# Nanobody design against a SprT-like domain-containing protein

The nanobody covered one face of a helix near the start of the target chain, together with a patch at the chain's far end. The target was a SprT-like domain-containing protein from Candidatus Falkowbacteria, possibly just one domain of it. Every structure and binding outcome here was a computational prediction, and none was measured experimentally.

Target sequence: MPQINTQQIESHEIIVQNICNYACRILKYPNLKIKIMRRREAVKRGRGYIMGHTKIGGNIITLDIYTARLRKPKKISSILSVLAHEIAHHQKPPYRQWYLGRWIVRQHFPRFYKQVTKNLEKMKDNEMIGKYFK

Starting nanobody: QVQLVEYGGGSVQAGGYLRLSCVASGSHSEIYVMGWYRQAPGKERELVASIIEGGFAFYADSVKGRFTISRDNAKNTVYLQMNSLKPEDTAVYYCAAITEDDPDRIYWGQGTQVTVSS

Backbone model:
């Protein structure tokens, strides 16, 4: 059979759940809950592919751990990179700014991206999960 | 190949405790993840707790604070201490392992019955 078998899917989900929960603890956010998108939760075609998301003020980070089209298990390093980004939203939350005559919401700004880099560096320096970035 | 054998199942009254163990044997590389799953009649198998190399544990929300997973790497054994048992914990409990050299494969034990009566 040229497809990913059930054990491979279950193994991927077990490993990702453990590693992502551990990464949250390393980054001092152990109360964040990681929800993984199931393989059947295919990404909408065309645009709006959501590799991960979180709600401000909430404690849930949802991650797509499968590739967009073929729904194959994603590399752990790719999942951790998305997680580093999503945790940064809790560390450097969006703010409102008056710009050109209107209120806008800034979600991705220089200090946010610096925080993403810090998160990635901590993950890469960690003995257990840093191996996924090599 | 890895063989997993569960021990410690049985019947207990609500509020009681049980300790499960699972011994891994066979020719294998390092065991990366060990864990416990359970399946009640008519329900899908669900993760209860898992522990990765280095000793970090993950728990399902339904068992947090009541169950504790631990492993003894020298004995290739994983334990599940189950406290404050409830009738809804009644299930067949399966040991699972994932090795570093074949992370796409899950090895399963035969299962051990846990029955919690009111």
């Amino acid at each position: 059979m040229p497809q990913i078998n059930t054990q491979q899917i279950e193994s991927h989900e077990i490993i990702v759940q453990n590693i992502c929960n551990y990464a949250c603890r390393i980054l001092k956010y152990p109360n964040l809950k990681i929800k993984i998108m199931r393989r059947r939760e295919a990404v909408k075609r065309g645009r709006g592919y959501i590799m991960g998301h979180t709600k401000i003020g909430g404690n849930i980070i949802t991650l797509d751990i499968y590739t967009a089209r073929l729904r194959k298990p994603k590399k752990i390093s790719s999942i951790l990179s998305v997680l580093a980004h999503e945790i940064a939203h809790h560390q450097k939350p969006p703010y409102r700014q008056w710009y050109l005559g209107r209120w806008i919401v800034r979600q991705h700004f220089p200090r946010f991206y610096k925080q993403v880099t810090k998160n990635l560096e901590k993950m890469k320096d960690n003995e257990m999960i840093g191996k996924y970035f090599k | 190949q890895v063989q997993l054998v569960e021990y410690g199942g049985g019947s207990v009254q609500a509020g009681g405790y049980l300790r499960l163990s699972c011994v891994a044997s066979g020719s294998h590389s390092e065991i990366y993840v060990m864990g416990w799953y359970r399946q009640a009649p008519g329900k899908e198998r669900e993760l209860v707790a898992s522990i990765i190399e280095g000793g970090f544990a993950f728990y399902a929300d339904s068992v947090k604070g009541r169950f504790t997973i631990s492993r003894d790497n020298a004995k290739n054994t994983v334990y599940l201490q189950m406290n404050s048992l409830k009738p809804e914990d009644t299930a067949v409990y399966y040991c699972a392992a994932i090795t570093e050299d074949d992370p796409d494969r899950i090895y399963w034990g035969q299962g051990t019955q846990v029955t919690v009566s009111s």

Residues are numbered sequentially along each chain, not by an antibody scheme. In the starting model, the binder's CDR2 lay over target Gln17 to Arg25, its CDR3 lay over target Gln7 to Ile15, and its CDR1 reached target Lys131 and Tyr132. Each round made swaps in the current lead, initially the starting nanobody, and was judged against it.

Round 1. Phe56Ile/Pro103Phe was predicted to bind far worse, and the model could no longer place the binder reliably. In CDR2, Phe56 had rested against target Asn21, Tyr22 and Arg25, while in CDR3 the Pro103 backbone had hydrogen-bonded to target Ser11. Losing a flat ring or a loop-stiffening proline could each have mattered, but the pair did not separate them.

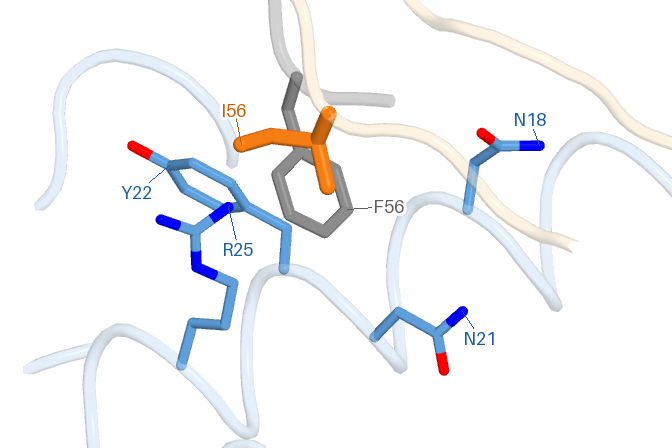
Phe56Ile near target Asn18, Asn21, Tyr22 and Arg25, with the old side chain gray, the new one orange and target residues blue. Throughout, dashed lines are the polar contacts of just the one model drawn; the description keeps to bonds found in a majority of the models.

Round 2. Phe58Asp/Asp104Ser was computed to be strongly unfavorable, leaving no dependable binding geometry. Phe58 in CDR2 had covered target Gln17 and Asn21, and Asp104 in CDR3 had packed against and hydrogen-bonded to target Gln8. Both replacements were smaller, and either might have loosened the fit.

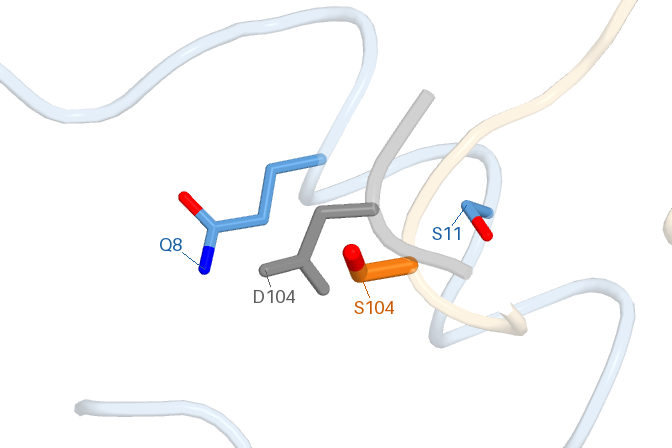
Asp104Ser near target Gln8 and Ser11.

Round 3. With Ile52Glu, predicted binding was much weaker and the complex became uncertain. This CDR2 isoleucine had sat against target Asn18 and Met128. Glutamate probably paid for burying a charge where neither neighbor could balance it.

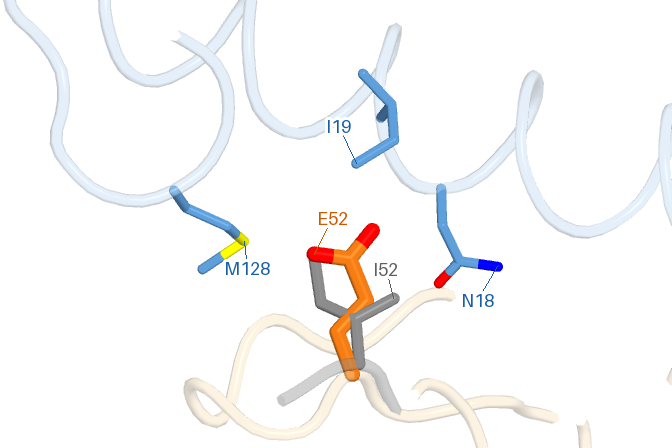
Ile52Glu laid onto the earlier design's pose, near target Asn18, Ile19 and Met128.

Round 4. Tyr32Trp improved the modelled interface and became the current lead. In CDR1, tyrosine had touched target Ile15, Lys131 and Tyr132, with a hydrogen bond to the last. Tryptophan instead settled against target Ile19, Tyr22 and Met128, a largely hydrophobic patch that plausibly suited its broader ring.

The whole binder shifted too. Its framework Tyr37 gained a hydrogen bond to target Asn18, and its Arg45 formed a salt bridge with target Glu10. Binder Ile52 left target Asn18 and Met128, and binder Phe58 left target Gln17. The gain may therefore have reflected the new placement as well as the ring.

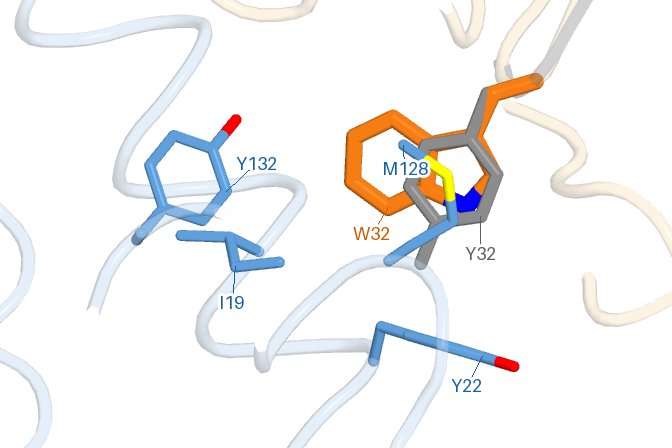
Tyr32Trp with the old binder laid onto the new pose, near target Ile19, Tyr22, Met128 and Tyr132.

Round 5. Ile106Ala left predicted binding about the same and was not kept. The CDR3 isoleucine had lain on target Ser11, Ile14 and Ile15, and alanine lost Ile14. New contacts may have compensated, including binder Ile98 with target Ile15 and binder Pro103 with target Lys131.

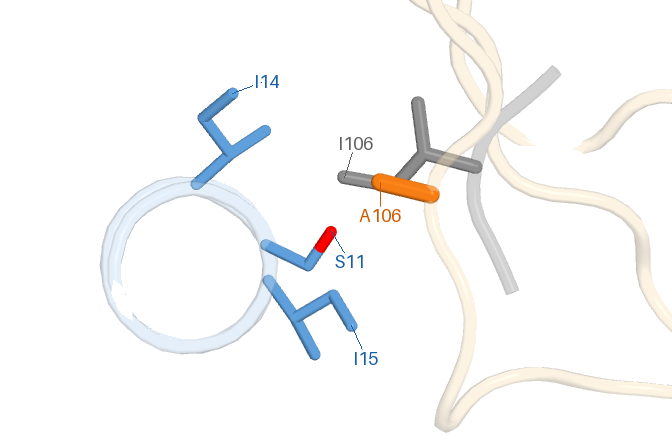
Ile106Ala near target Ser11, Ile14 and Ile15.

Round 6. Asp104Asn was computed to be favorable and was carried into the current lead. In the shifted pose, either residue only grazed target Ile15, Ile76 and Tyr132, and a backbone hydrogen bond from binder Glu100 to target Lys131 was lost. The contacts did not explain the gain, although a neutral amide may have been easier than a charge to hold near nonpolar groups.

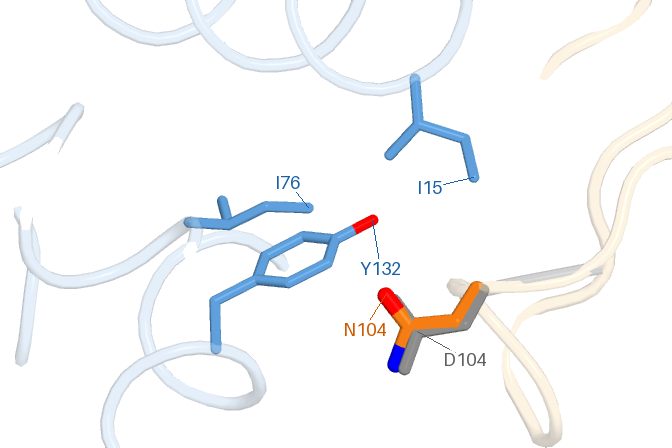
Asp104Asn near target Ile15, Ile76 and Tyr132.

Round 7. Ile98Val made the modelled interface deteriorate sharply, and no trustworthy pose remained. This CDR3 residue had only brushed target Ile15 and Asn18, so its contacts did not account for such a cost from removing one carbon. It may have helped support the loop.

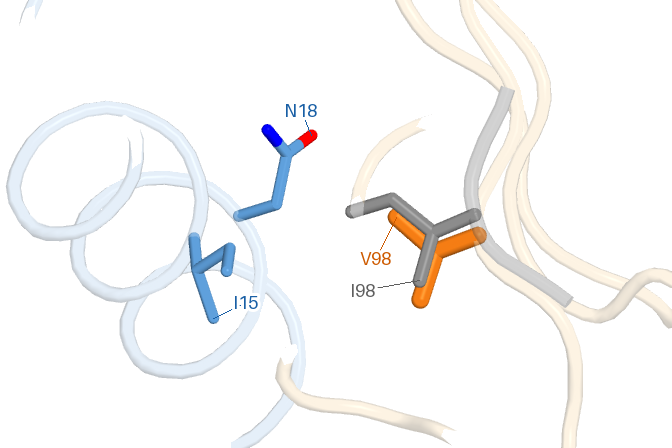
Ile98Val near target Ile15 and Asn18.

Round 8. Ser50Arg was predicted to bind much worse, with no clear placement on the target. The small CDR2 serine had hydrogen-bonded to target Asn18. A long, charged arginine probably found no room so close to the helix.

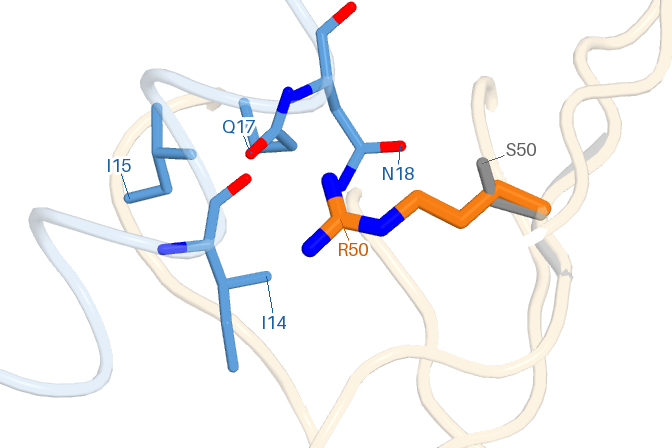
Ser50Arg laid onto the earlier design's pose, near target Ile14, Ile15, Gln17 and Asn18.

Round 9. Predicted binding was weaker with Phe56Leu. Phenylalanine had spanned target Tyr22 and Arg25, whereas leucine reached only Arg25. Binder Glu100 regained its hydrogen bond to target Lys131, but that apparently did not make up for the missing ring.

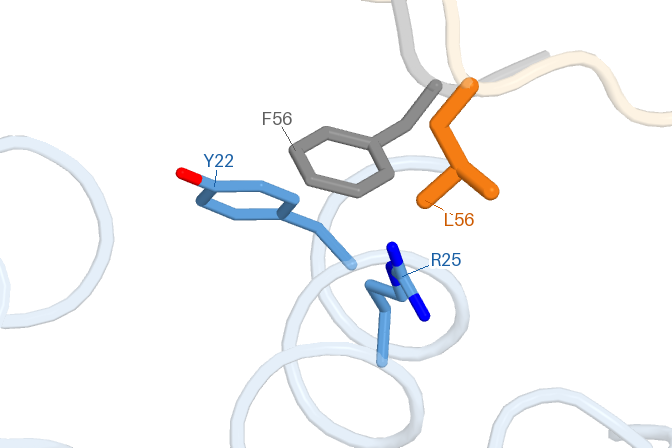
Phe56Leu near target Tyr22 and Arg25.

Round 10. Trp32Leu was computed to be highly unfavorable. Leucine gave up target Ile19, Tyr22 and Met128 for Ile15, and the binder moved. Binder Tyr37 lost its hydrogen bond to target Asn18, although binder Glu100 gained a salt bridge with target Lys131. Hydrophobicity alone seemed insufficient here without the breadth of tryptophan.

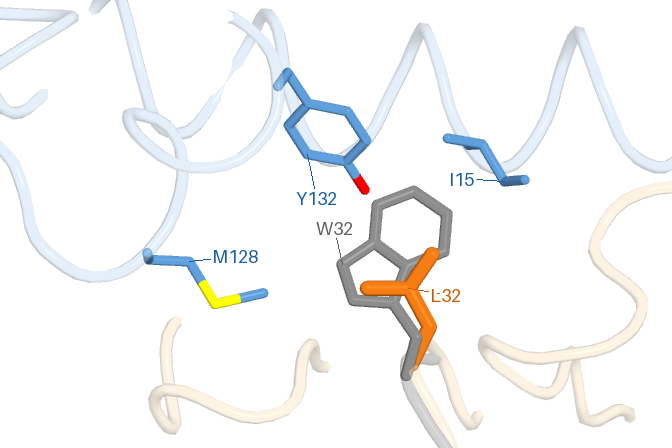
Trp32Leu with the old binder laid onto the new pose, near target Ile15, Met128 and Tyr132.

Round 11. Ile52Phe/Gly54Asp was predicted to bind better, and both CDR2 swaps joined the current lead. Phe52 kept the isoleucine's contact with target Tyr22 and added Asn18. Gly54 had lacked a steady partner, while Asp54 formed a salt bridge with target Arg25. Nearby, binder Phe56 reached target Pro30 and binder Phe58 reached target Asn18. Wider packing and charge pairing were both plausible contributors, and neither swap was tested alone.

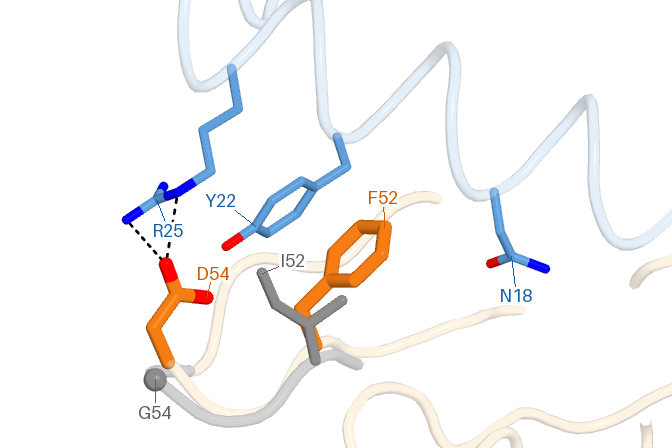
Ile52Phe/Gly54Asp near target Asn18, Tyr22 and Arg25.

Round 12. Arg105Tyr left the modelled interface essentially unchanged and was not adopted. Both side chains at this CDR3 position made only glancing contact with target Ile15, which probably explained why such different chemistry mattered so little.

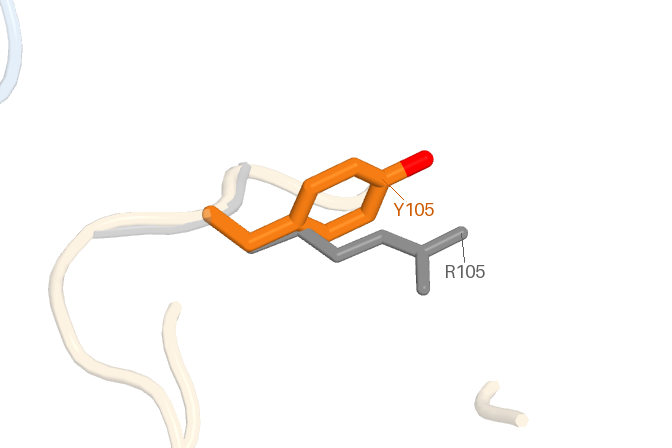
Arg105Tyr, with no target residue close enough to be drawn.

Round 13. Ile106Ala, now made in the newer lead, weakened predicted binding. Alanine still touched target Ser11, Ile14 and Ile15, and some contacts were gained elsewhere. However, binder Phe56, Phe58 and Pro103 lost target Pro30, Asn18 and Met128, respectively. The shorter side chain may have let the binder settle differently, so a swap that was neutral in round 5 carried a cost in this background.

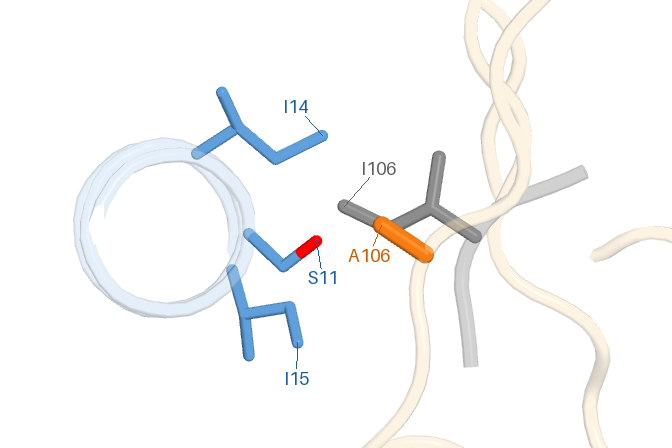
Ile106Ala near target Ser11, Ile14 and Ile15.

Round 14. The modelled interface deteriorated with Phe56Val. Valine touched target Tyr22 and Arg25, where phenylalanine had covered Arg25 and Pro30. Binder Asp54 traded its salt bridge with target Arg25 for a hydrogen bond to target Tyr22, and binder Trp32 lost contact with that tyrosine. The ring at 56 seemed to help keep its neighbors in place.

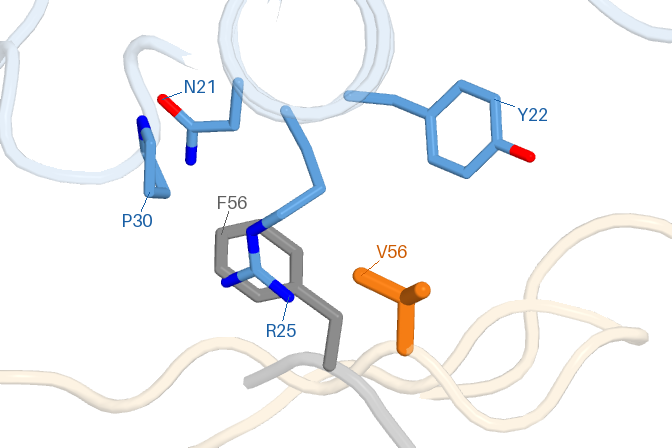
Phe56Val near target Asn21, Tyr22, Arg25 and Pro30.

Round 15. Asp54Trp was predicted to bind far worse, and the model found no convincing complex. The swap removed the charge that paired with target Arg25 and added considerable bulk. Since uncharged glycine had been tolerated earlier, crowding probably contributed.

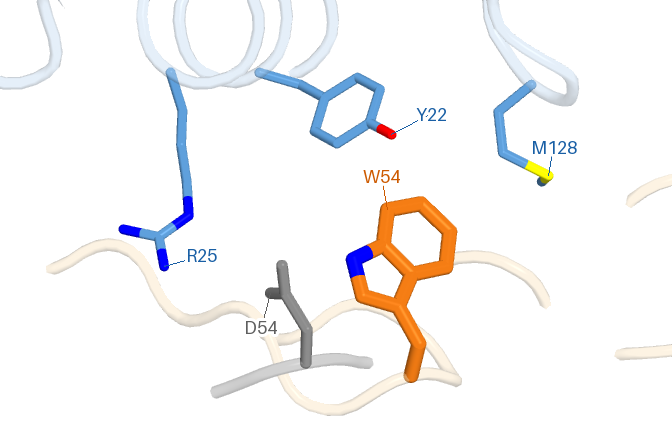
Asp54Trp near target Tyr22, Arg25 and Met128.

Round 16. Trp32Tyr/Arg105Tyr was computed to be unfavorable. Tyr32 kept target Met128 and reached Lys131 but lost Ile19 and Tyr22, while binder Glu100 and Pro103 both slipped off target Met128. Position 105 again scarcely met target Ile15. Because Arg105Tyr alone had been neutral in this lead, losing tryptophan was the likely cause.

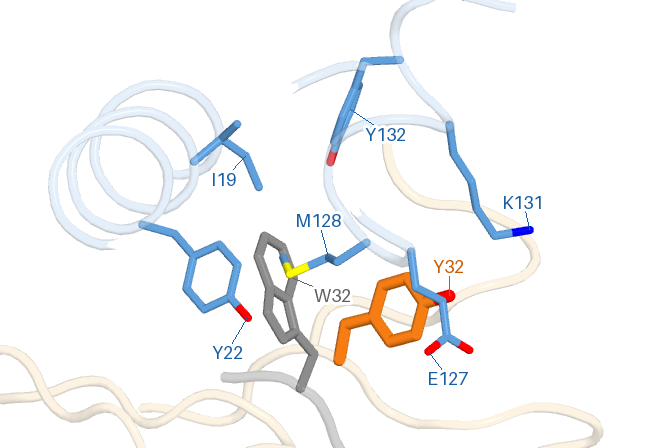
Trp32Tyr near target Ile19, Tyr22, Glu127, Met128, Lys131 and Tyr132.

Round 17. Phe52Leu/Phe56Trp gave much weaker predicted binding. Leu52 held target Tyr22 but lost Asn18, and Trp56 touched target Arg25 and Pro30 as phenylalanine had. These modest changes did not explain the size of the drop, and neither swap could be singled out.

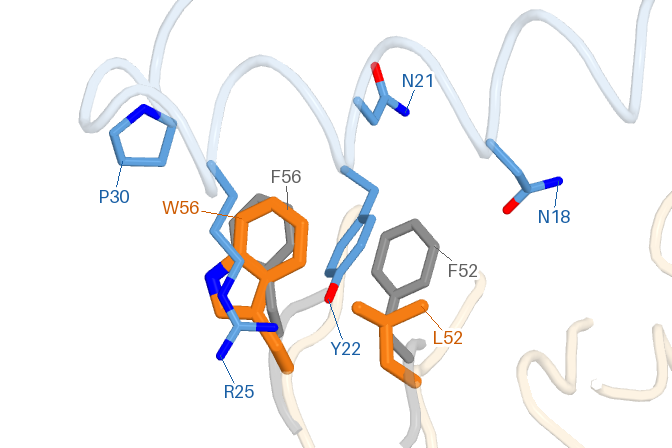
Phe52Leu/Phe56Trp near target Asn18, Asn21, Tyr22, Arg25 and Pro30.

The best design overall was the lead from round 11, carrying Tyr32Trp/Ile52Phe/Gly54Asp/Asp104Asn. It was predicted to bind far better than the starting nanobody, and its interface was modelled with confidence.

Final nanobody: QVQLVEYGGGSVQAGGYLRLSCVASGSHSEIWVMGWYRQAPGKERELVASIFEDGFAFYADSVKGRFTISRDNAKNTVYLQMNSLKPEDTAVYYCAAITEDDPNRIYWGQGTQVTVSS

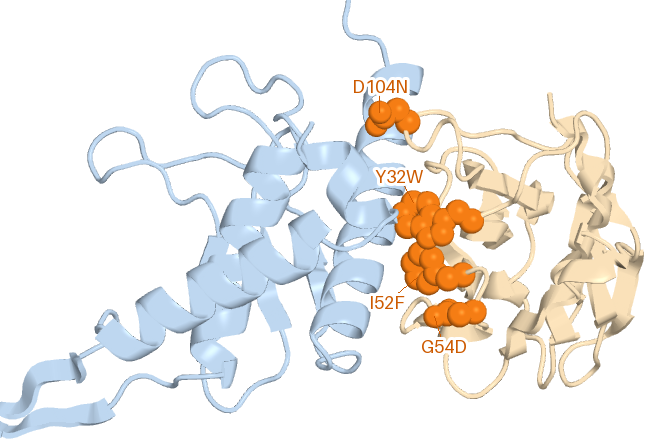
The final complex, with the target pale blue, the binder pale orange and side chains that differ from the start as orange spheres.

Against this target, the predictions favored broad aromatic packing with paired charges around it. Binder position 32 did best with tryptophan across target Ile19, Tyr22 and Met128. The best CDR2 had phenylalanines at 52, 56 and 58 covering target Asn18 to Pro30, a small serine at 50 bonding to target Asn18, and aspartate at 54 facing target Arg25. In CDR3, the predictions favored isoleucine at 98 and 106 beside target Ile15 and a neutral amide at 104, while 105 accepted either residue tried.

The final model also set binder Pro103 against target Met128, Lys131 and Tyr132, and binder Tyr37 and Trp108 against target Ile14. Framework Glu44, Arg45 and Asp61 paired with target Arg38, Glu10 and Lys33, respectively, though these were never varied. The predictions argued against smaller side chains at binder positions 32, 56 and 98, a negative charge at 52, and bulky residues at 50 or 54.